# Substitutions in a minibinder against an NAD-dependent protein deacetylase

The target was an NAD-dependent protein deacetylase, possibly a single domain of it.

Target sequence: MSDITAAQTTLQQAQHIVFMTGAGVSTPSGIPDYRSKNGLYTEHHNAEYYLSHAFLAEHPLEFYQYLQSNLYYPDAQPNVIHQKMAALTQQGRASVITQNIDNLYGVAKTAQLVEFHGNLYQVYCTKCGQHVDWHEYLKSPYHQTDHGYLRPNVVLYDEGIASANIERAVQYLQQADLVVICGTSFRVYPFAGLIDYRNPKAQVLAINAEPLQLPFAFTMVQQDAVDFFEGVQV

Starting binder sequence: MDGKVFFAKVLRQDDDHIYVVFAILYRDKDTGERFYLLHKVRVPKRDARLLRDDNGRLYYEFSFEGVPIRAPI

Backbone model:
């Protein structure tokens, strides 16, 4: 049995899987890995500033234009990775904790989902606090009724993460018999810190095209995630 | 608060300092919302204690604004 086949079997036998995912699960859907592509996260490009609370506050129109040009992919569709994970959650066998803000797990109808950094397609007015249809946001940065500016419900740099999201993620991890790290370098904090709250008996798999170096015991599956999940029976 | 620590880690160290990342729970006074903020701090080694846990792993202990932080190496 190959290491890949053994890992697929492990996943198929697990009863309480927690998937921890990043941008690599969404690149097959046509969404670039914004943090690494074209050097946008290098200090020379100030990517952290452009996705910060400070930039939104100081330059709200430039923030809007930046999001429209770089982060919104409204025609993107879930791929086999999202679909297989969502199916497992619908069977009550899995939960997904994702760094991604692209809403593709939502489109896939994932049942137990933590969008740890929020969701680009959940838009609200900063003046009145009400939810606004994201299609309105694609046309204008302003709320039609009160002229407040709109923003997505995403965690910007220098913003905090709601304690409820961390608490739900920890609860899922404490019940897990398997944790699967997929499509992420696993270097973004506080997201990566969640792993320390897992059930200590849980196995850990990492599925990534490039090998990871992690400070805990894990099984490394070096394979393209689309190919890996195509071989998983749901 | 307050003072609940989600996670802590020594990212690196030199002869005189440790460089630590950790997240602390806060409450917004106006809304009552609870959220974790990430801190990246440089701590002089004279202000920290190097200790060993029950499994033999090393960690530094120090105080950040009155909150005890235990950061594994």
């Amino acid at each position: 049995m190959s290491d890949i086949t053994a890992a697929q079997t492990t996943l198929q036998q697990a009863q309480h899987i927690v998937f921890m995912t990043g941008a690599g699960v969404s690149t097959p859907s046509g969404i670039p890995d914004y943090r690494s592509k074209n050097g946008l996260y290098t200090e020379h490009h100030n990517a952290e500033y452009y996705l910060s609370h400070a930039f939104l506050a100081e330059h709200p129109l430039e923030f809007y234009q930046y999001l429209q040009s770089n982060l919104y992919y409204p025609d993107a569709q879930p791929n086999v990775i999202h679909q297989k994970m969502a199916a497992l959650t619908q069977q009550g066998r899995a939960s997904v904790i994702t760094q991604n803000i692209d809403n593709l797990y939502g489109v896939a109808k994932t049942a137990q989902l933590v969008e740890f950094h929020g969701n680009l397609y959940q838009v609200y007015c900063t003046k009145c606090g009400q939810h606004v249809d994201w299609h309105e946001y694609l046309k204008s940065p302003y709320h039609q009724t009160d002229h407040g500016y709109l923003r997505p419900n995403v965690v910007l740099y220098d913003e905090g993460i709601a304690s409820a999201n961390i608490e739900r993620a920890v609860q899922y991890l404490q019940q897990a018999d398997l944790v699967v790290i997929c499509g992420t370098s696993f270097r973004v904090y506080p997201f990566a810190g969640l792993i320390d709250y897992r059930n200590p008996k849980a196995q850990v798999l990492a599925i990534n095209a490039e090998p990871l170096q992690l400070p805990f015991a894990f099984t490394m599956v070096q394979q393209d995630a689309v190919d890996f999940f195509e071989g998983v029976q749901v | 608060m307050d003072g609940k620590v989600f996670f802590a880690k020594v990212l690196r160290q030199d002869d005189d300092h440790i460089y630590v990342v950790f997240a602390i729970l806060y409450r917004d006074k106006d809304t009552g919302e609870r959220f974790y903020l990430l801190h990246k701090v440089r701590v002089p080694k004279r202000d920290a204690r190097l200790l060993r846990d029950d499994n033999g792993r090393l960690y530094y202990e120090f105080s950040f604004e009155g909150v005890p932080i235990r950061a594994p190496i």

Every structure and outcome described here was computed rather than measured.

## Trial 1

The binder received F to S at position 35 and L to V at position 37, both on strand 4. F35 had rested against the target's G160, while L37 had only grazed its E159 and G160. Predicted affinity went down, and the starting design was kept. The variant could not be placed reliably on the target. Smaller side chains may have covered too little surface, but neither substitution could be blamed alone.

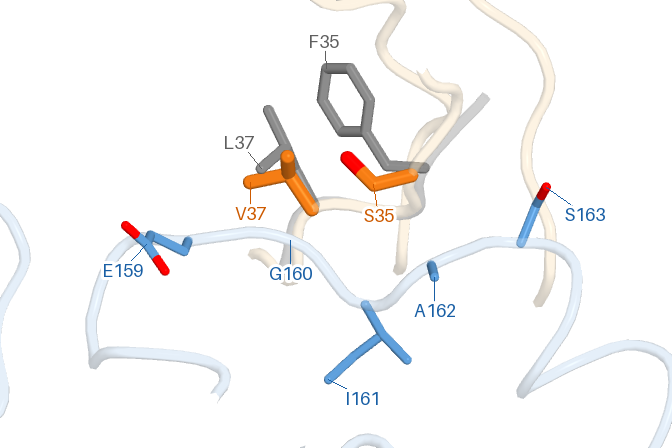
Positions 35 (F to S) and 37 (L to V), with old side chains gray, new ones orange and target residues E159 to S163 blue. In every panel, a dashed line is a polar contact in that particular model; the description keeps to bonds found in a majority of the models.

## Trial 2

This trial combined F to I at position 6, F to Y at position 7 and R to L at position 34. On binder strand 1, F6 had packed against the target's I166, P190, L194 and Y197, and the loop residue F7 against its Y189. On strand 4, R34 had hydrogen-bonded to target S163 and formed a salt bridge with target E167. The prediction was a steep decline from the starting design. No dependable pose emerged, so lost aromatic packing and lost charge pairing both remained possible causes.

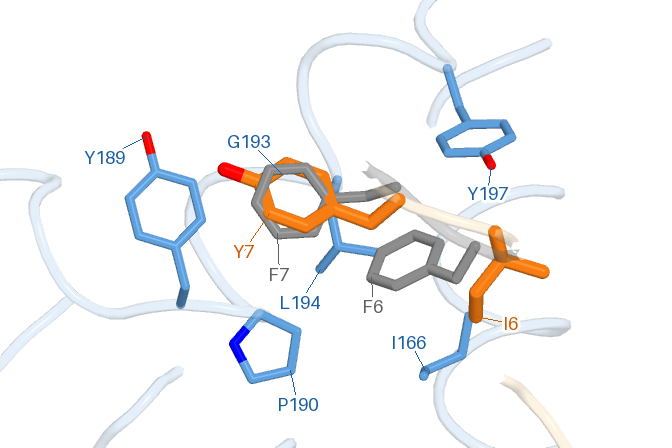
Positions 6 (F to I) and 7 (F to Y), overlaid on the earlier pose near target I166, Y189, P190 and Y197.

## Trial 3

Strand 4 was given Y to H at position 36, L to R at position 37 and L to M at position 38. Y36 had shared a backbone hydrogen bond with the target's I161 and lain against its S163 and I166. L37 had skimmed target E159 and G160, and L38 had met target Y189. The outcome for predicted binding was a decline. With the binder's placement uncertain, the three effects could not be separated.

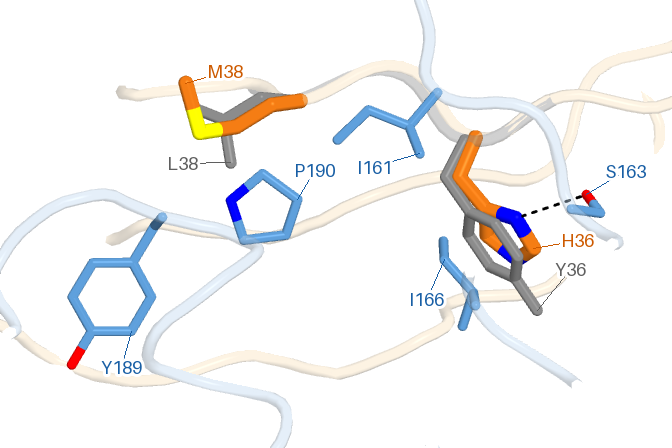
Positions 36 (Y to H) and 38 (L to M), with target I161, S163, I166 and Y189.

## Trial 4

The substitutions were F to W at position 7, R to Y at position 34 and L to F at position 38. Binder F7 and L38 had both touched target Y189, and R34 had engaged target S163 and E167. Modelled binding was down against the starting design. The larger rings may have crowded the interface, though no trustworthy pose was available to show it.

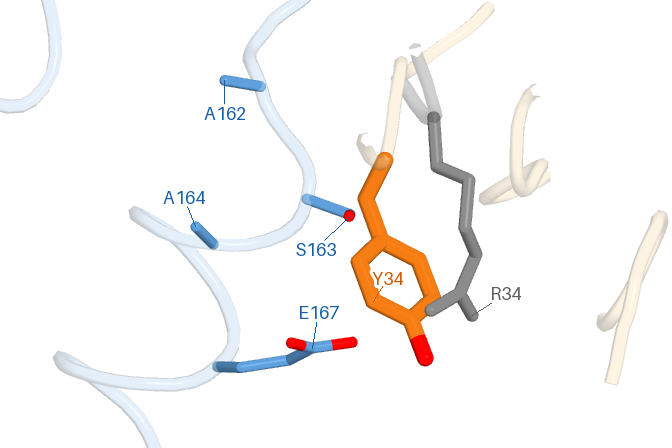
R to Y at position 34, overlaid on the earlier pose beside target S163 and E167.

## Trial 5

L to Y at position 37 replaced a leucine that had scarcely reached the target's E159 and G160. When it was introduced, predicted binding improved, and the variant became the best design so far.

Y37 packed against both of those target residues. Binder F35 also gained contact with target I161 and A162, and binder V21 with target Y189. Glycine leaves the backbone around it exposed, so a broad, flat ring probably covered this loop better than a branched leucine.

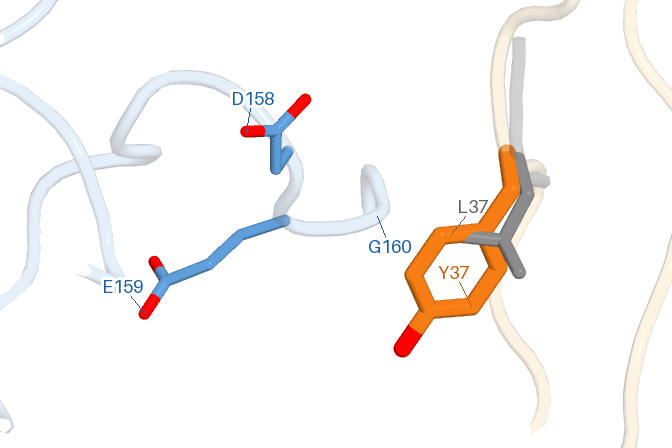
L to Y at position 37, with target D158, E159 and G160.

## Trial 6

Y to Q at position 37 exchanged the ring lying on target E159 and G160 for a flexible amide. This shifted predicted binding unfavorably, so Y37 stayed. Q37 hydrogen-bonded to the backbone of target G160, but binder F35 lost its packing on target I161 and A162. The hydrogen bond apparently could not repay the lost surface contact.

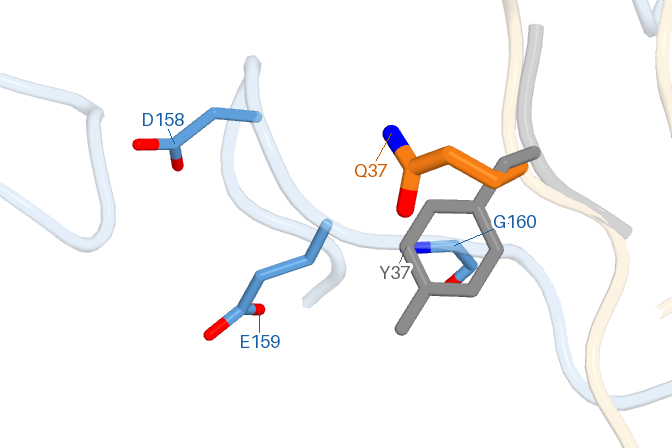
Y to Q at position 37, with target D158, E159 and G160.

## Trial 7

Y to W at position 36 enlarged a residue that had paired with the backbone of target I161 and leaned on target S163 and I166. Predicted affinity fell below that of the best design so far. The variant had no reliable pose, and the double ring may have fitted this spot poorly.

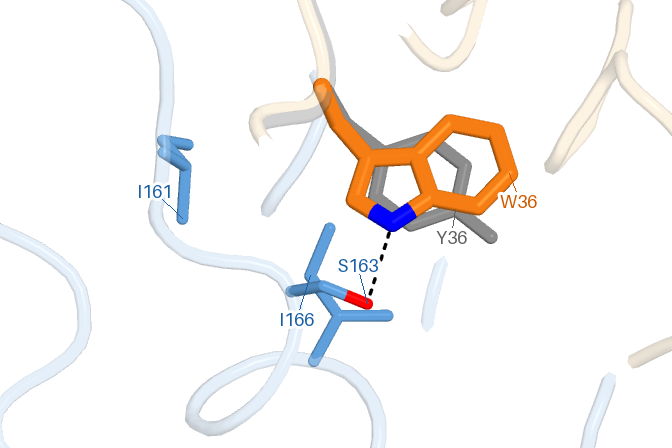
Y to W at position 36, with target I161, S163 and I166.

## Trial 8

F to G at position 7 was paired with R to K at position 34. In the best design so far, F7 had touched target Y189, P190 and G193, while R34 had bonded to target S163 and E167. The prediction was an improvement, and both substitutions were carried forward.

G7 only brushed the target, and K34 kept the hydrogen bonds to target S163 without the salt bridge. Binder F6 gained packing on target G193 but lost its backbone hydrogen bond to target Y197. Binder R57 formed a salt bridge with target D196, and binder L38 left target Y189. Glycine may have let the loop settle differently, but neither substitution was tested alone.

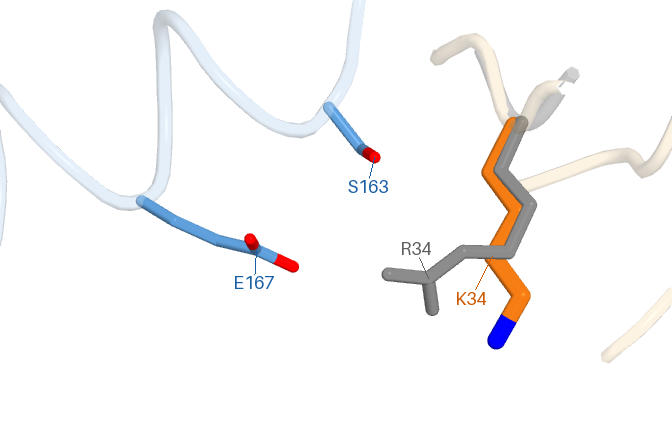
R to K at position 34, with target S163 and E167.

## Trial 9

The binder was changed from F to L at position 6, where the ring had nestled among target F116, I166, P190, G193, L194 and Y197. The result was a large predicted loss of binding. No convincing pose was found. Leucine is also hydrophobic, so this patch probably needed the size and flatness of the ring.

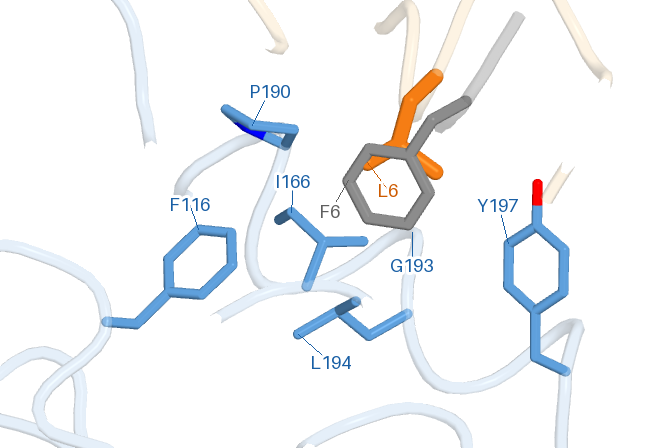
F to L at position 6, with target F116, I166, P190, G193, L194 and Y197.

## Trial 10

Y to W at position 36 was tried again, now alongside G7 and K34. The tyrosine had still contacted target I161, S163 and I166. Computed binding was down against the best design so far. W36 preserved those contacts, but binder K34 lost a hydrogen bond to target S163, and binder R57 lost its salt bridge to target D196. The extra bulk may have nudged the binder out of position elsewhere.

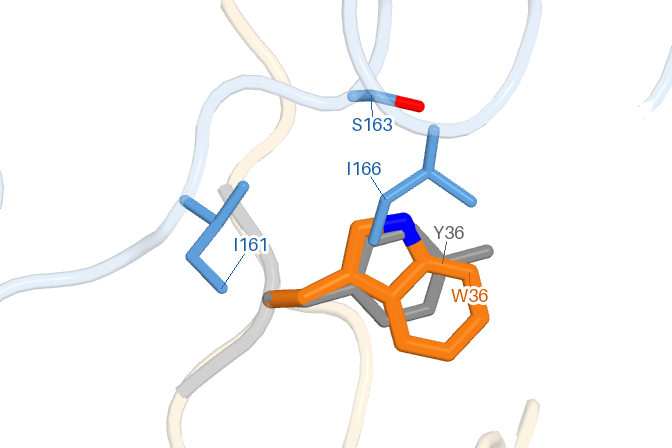
Y to W at position 36, beside target I161, S163 and I166.

## Trial 11

F to Y at position 35 added a hydroxyl to the ring covering target G160, I161 and A162. When it was introduced, predicted binding held about steady, and F35 was retained. Y35 touched the same residues, suggesting that the ring did the work and the hydroxyl added little.

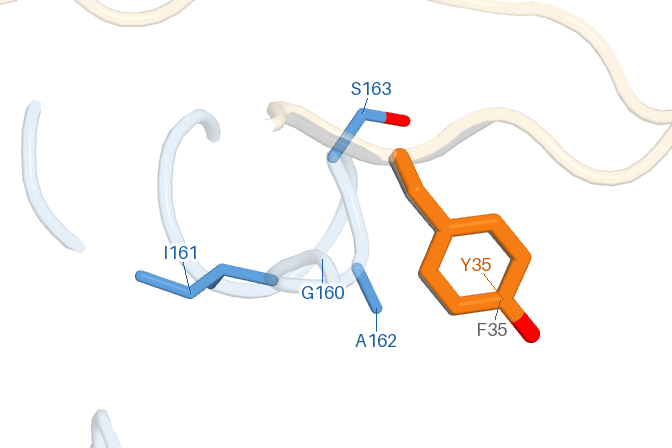
F to Y at position 35, with target G160 to S163.

## Trial 12

V to Y at position 21, on strand 3, replaced a small side chain resting against target Y189. Placed in the best design so far, it moved predicted binding unfavorably. Y21 still met that tyrosine, but binder F6 lost contact with target G193. The larger residue may have disturbed the neighboring packing.

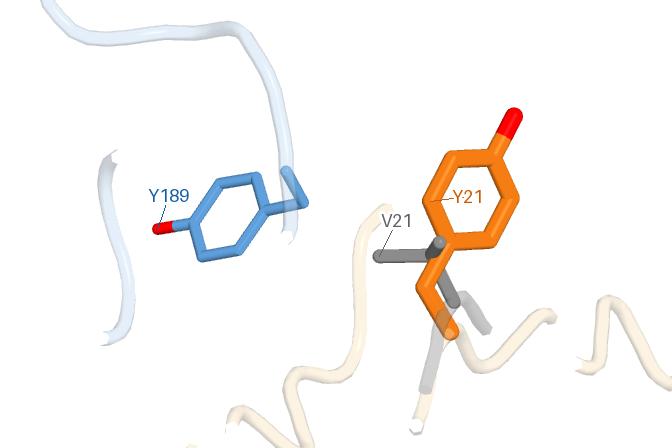
V to Y at position 21, with target Y189.

## Trial 13

This trial brought together F to Y at position 6, L to R at position 11 and L to F at position 25. F6 had occupied the hydrophobic patch around target L194, L11 on strand 2 had packed against target Y189, and L25 on strand 3 had just reached target S163. Predicted affinity dropped sharply. The binder could not be positioned with confidence. Burying a hydroxyl or a charge can be costly, though no single cause was isolated.

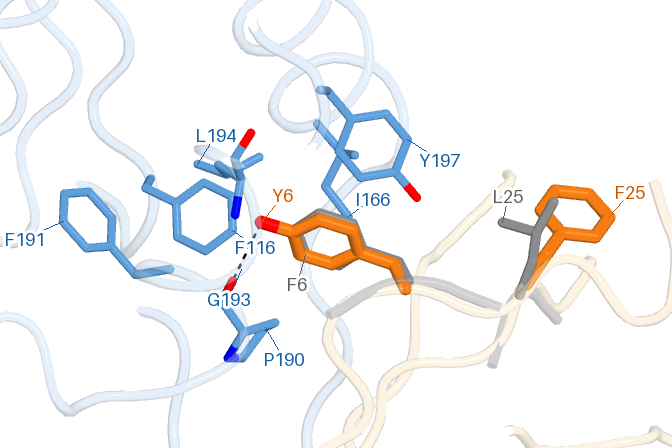
Positions 6 (F to Y) and 25 (L to F), with target F116, I166, P190, L194 and Y197.

## Trial 14

K to R at position 9, on strand 2, kept the positive charge of a residue lying against target Y189. The prediction showed a gain over the best design so far, and R9 was adopted.

R9 still touched target Y189, and binder L38 regained contact with it. The backbone of binder G7 hydrogen-bonded to target Y197, while binder F6 lost target G193. Arginine's flat guanidinium group can stack on aromatic rings, which may have helped, as may the contacts gained nearby.

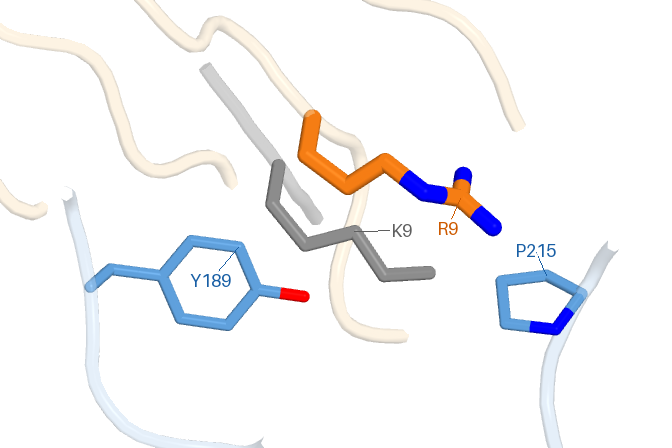
K to R at position 9, with target Y189 and P215.

## Trial 15

F to L at position 6 was repeated with R9 in place. The phenylalanine had packed against target I166, P190, L194 and Y197. The outcome was again a steep decline in predicted binding. The pose was uncertain, but the repeated loss strengthened the inference that leucine could not fill this patch.

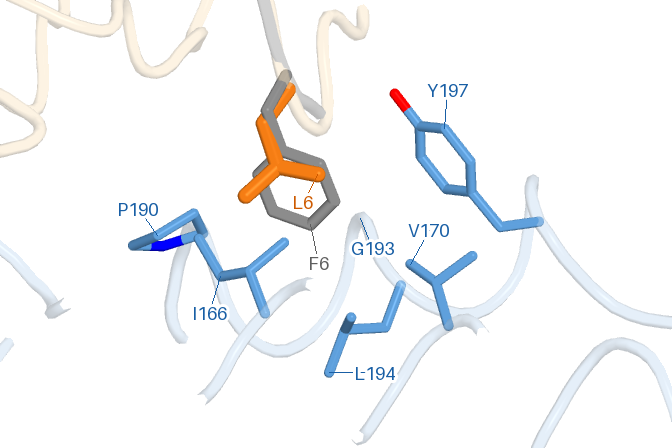
F to L at position 6, overlaid on the earlier pose near target I166, P190, L194 and Y197.

## Trial 16

The binder took L to I at position 11, Y to I at position 36 and Y to A at position 37. L11 had touched target Y189, Y36 target I161, S163 and I166, and Y37 target E159 and G160. Expected binding was far below that of the best design so far. No reliable complex was obtained. Stripping two rings from strand 4 was a plausible cause, although I11 may have contributed.

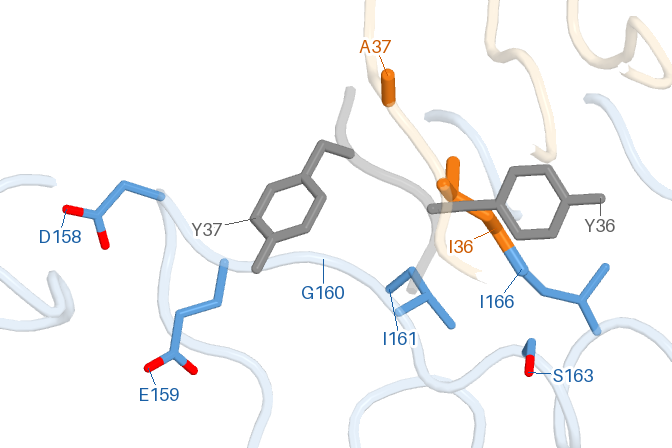
Positions 36 (Y to I) and 37 (Y to A), with target E159, G160, I161, S163 and I166.

## Trial 17

The substitutions were Y to R at position 26, E to D at position 33 and L to G at position 38. Neither Y26 on strand 3 nor E33 on strand 4 had made lasting contact with the target, whereas L38 had packed against its Y189 and P190. When these were introduced, predicted binding improved, and all three were kept.

None of the new residues touched the target consistently. Binder R9 lost its packing on target Y189, and the salt bridge to target D196 now came from R9 instead of binder R57. The contacts did not explain the gain.

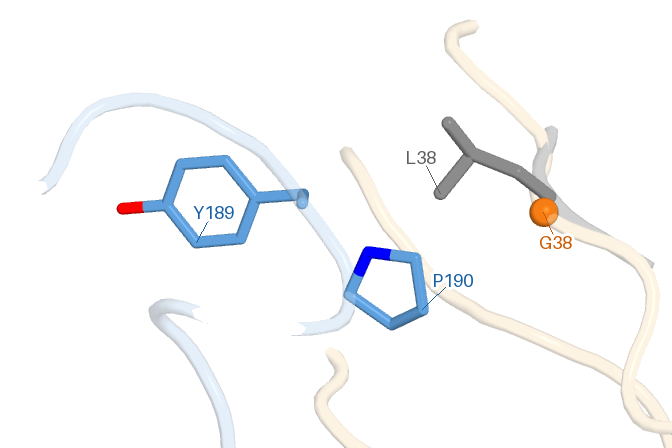
L to G at position 38, with target Y189 and P190.

## The best design and what the target favored

The design from trial 17 was the best overall, with a confidently modelled interface and far better predicted binding than the start. It carried G7, R9, R26, D33, K34, Y37 and G38.

Final binder sequence: MDGKVFGARVLRQDDDHIYVVFAILRRDKDTGDKFYYGHKVRVPKRDARLLRDDNGRLYYEFSFEGVPIRAPI

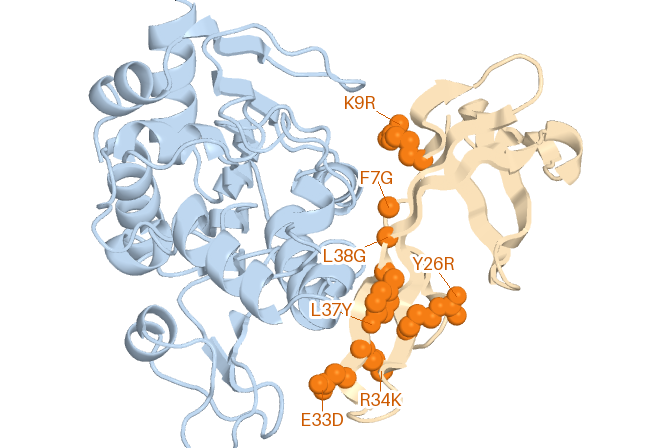
The final complex, with the target pale blue, the binder pale orange and side chains that differ from the start as orange spheres.

The predictions favored phenylalanine at binder position 6, seated against the target's helical residues I166, P190, L194 and Y197. They also favored an aromatic run on strand 4 along target E159 to S163: F or Y at position 35, Y at 36 and Y at 37. Binder residues 34 and 36 held this strand through backbone hydrogen bonds to target S163 and I161, while the salt bridge to target E167 appeared dispensable.

Around target Y189, the best design used modest hydrophobic side chains, L11 and V21. Arginine was preferred to lysine at position 9 and ended up paired with target D196, and the backbone of G7 bonded to target Y197. The glycines at 7 and 38, like R26, D33 and K34, were supported only in combination.

The predictions argued against leucine at position 6, tryptophan at 36, tyrosine at 21, and giving up the ring at 37, even in exchange for a hydrogen bond.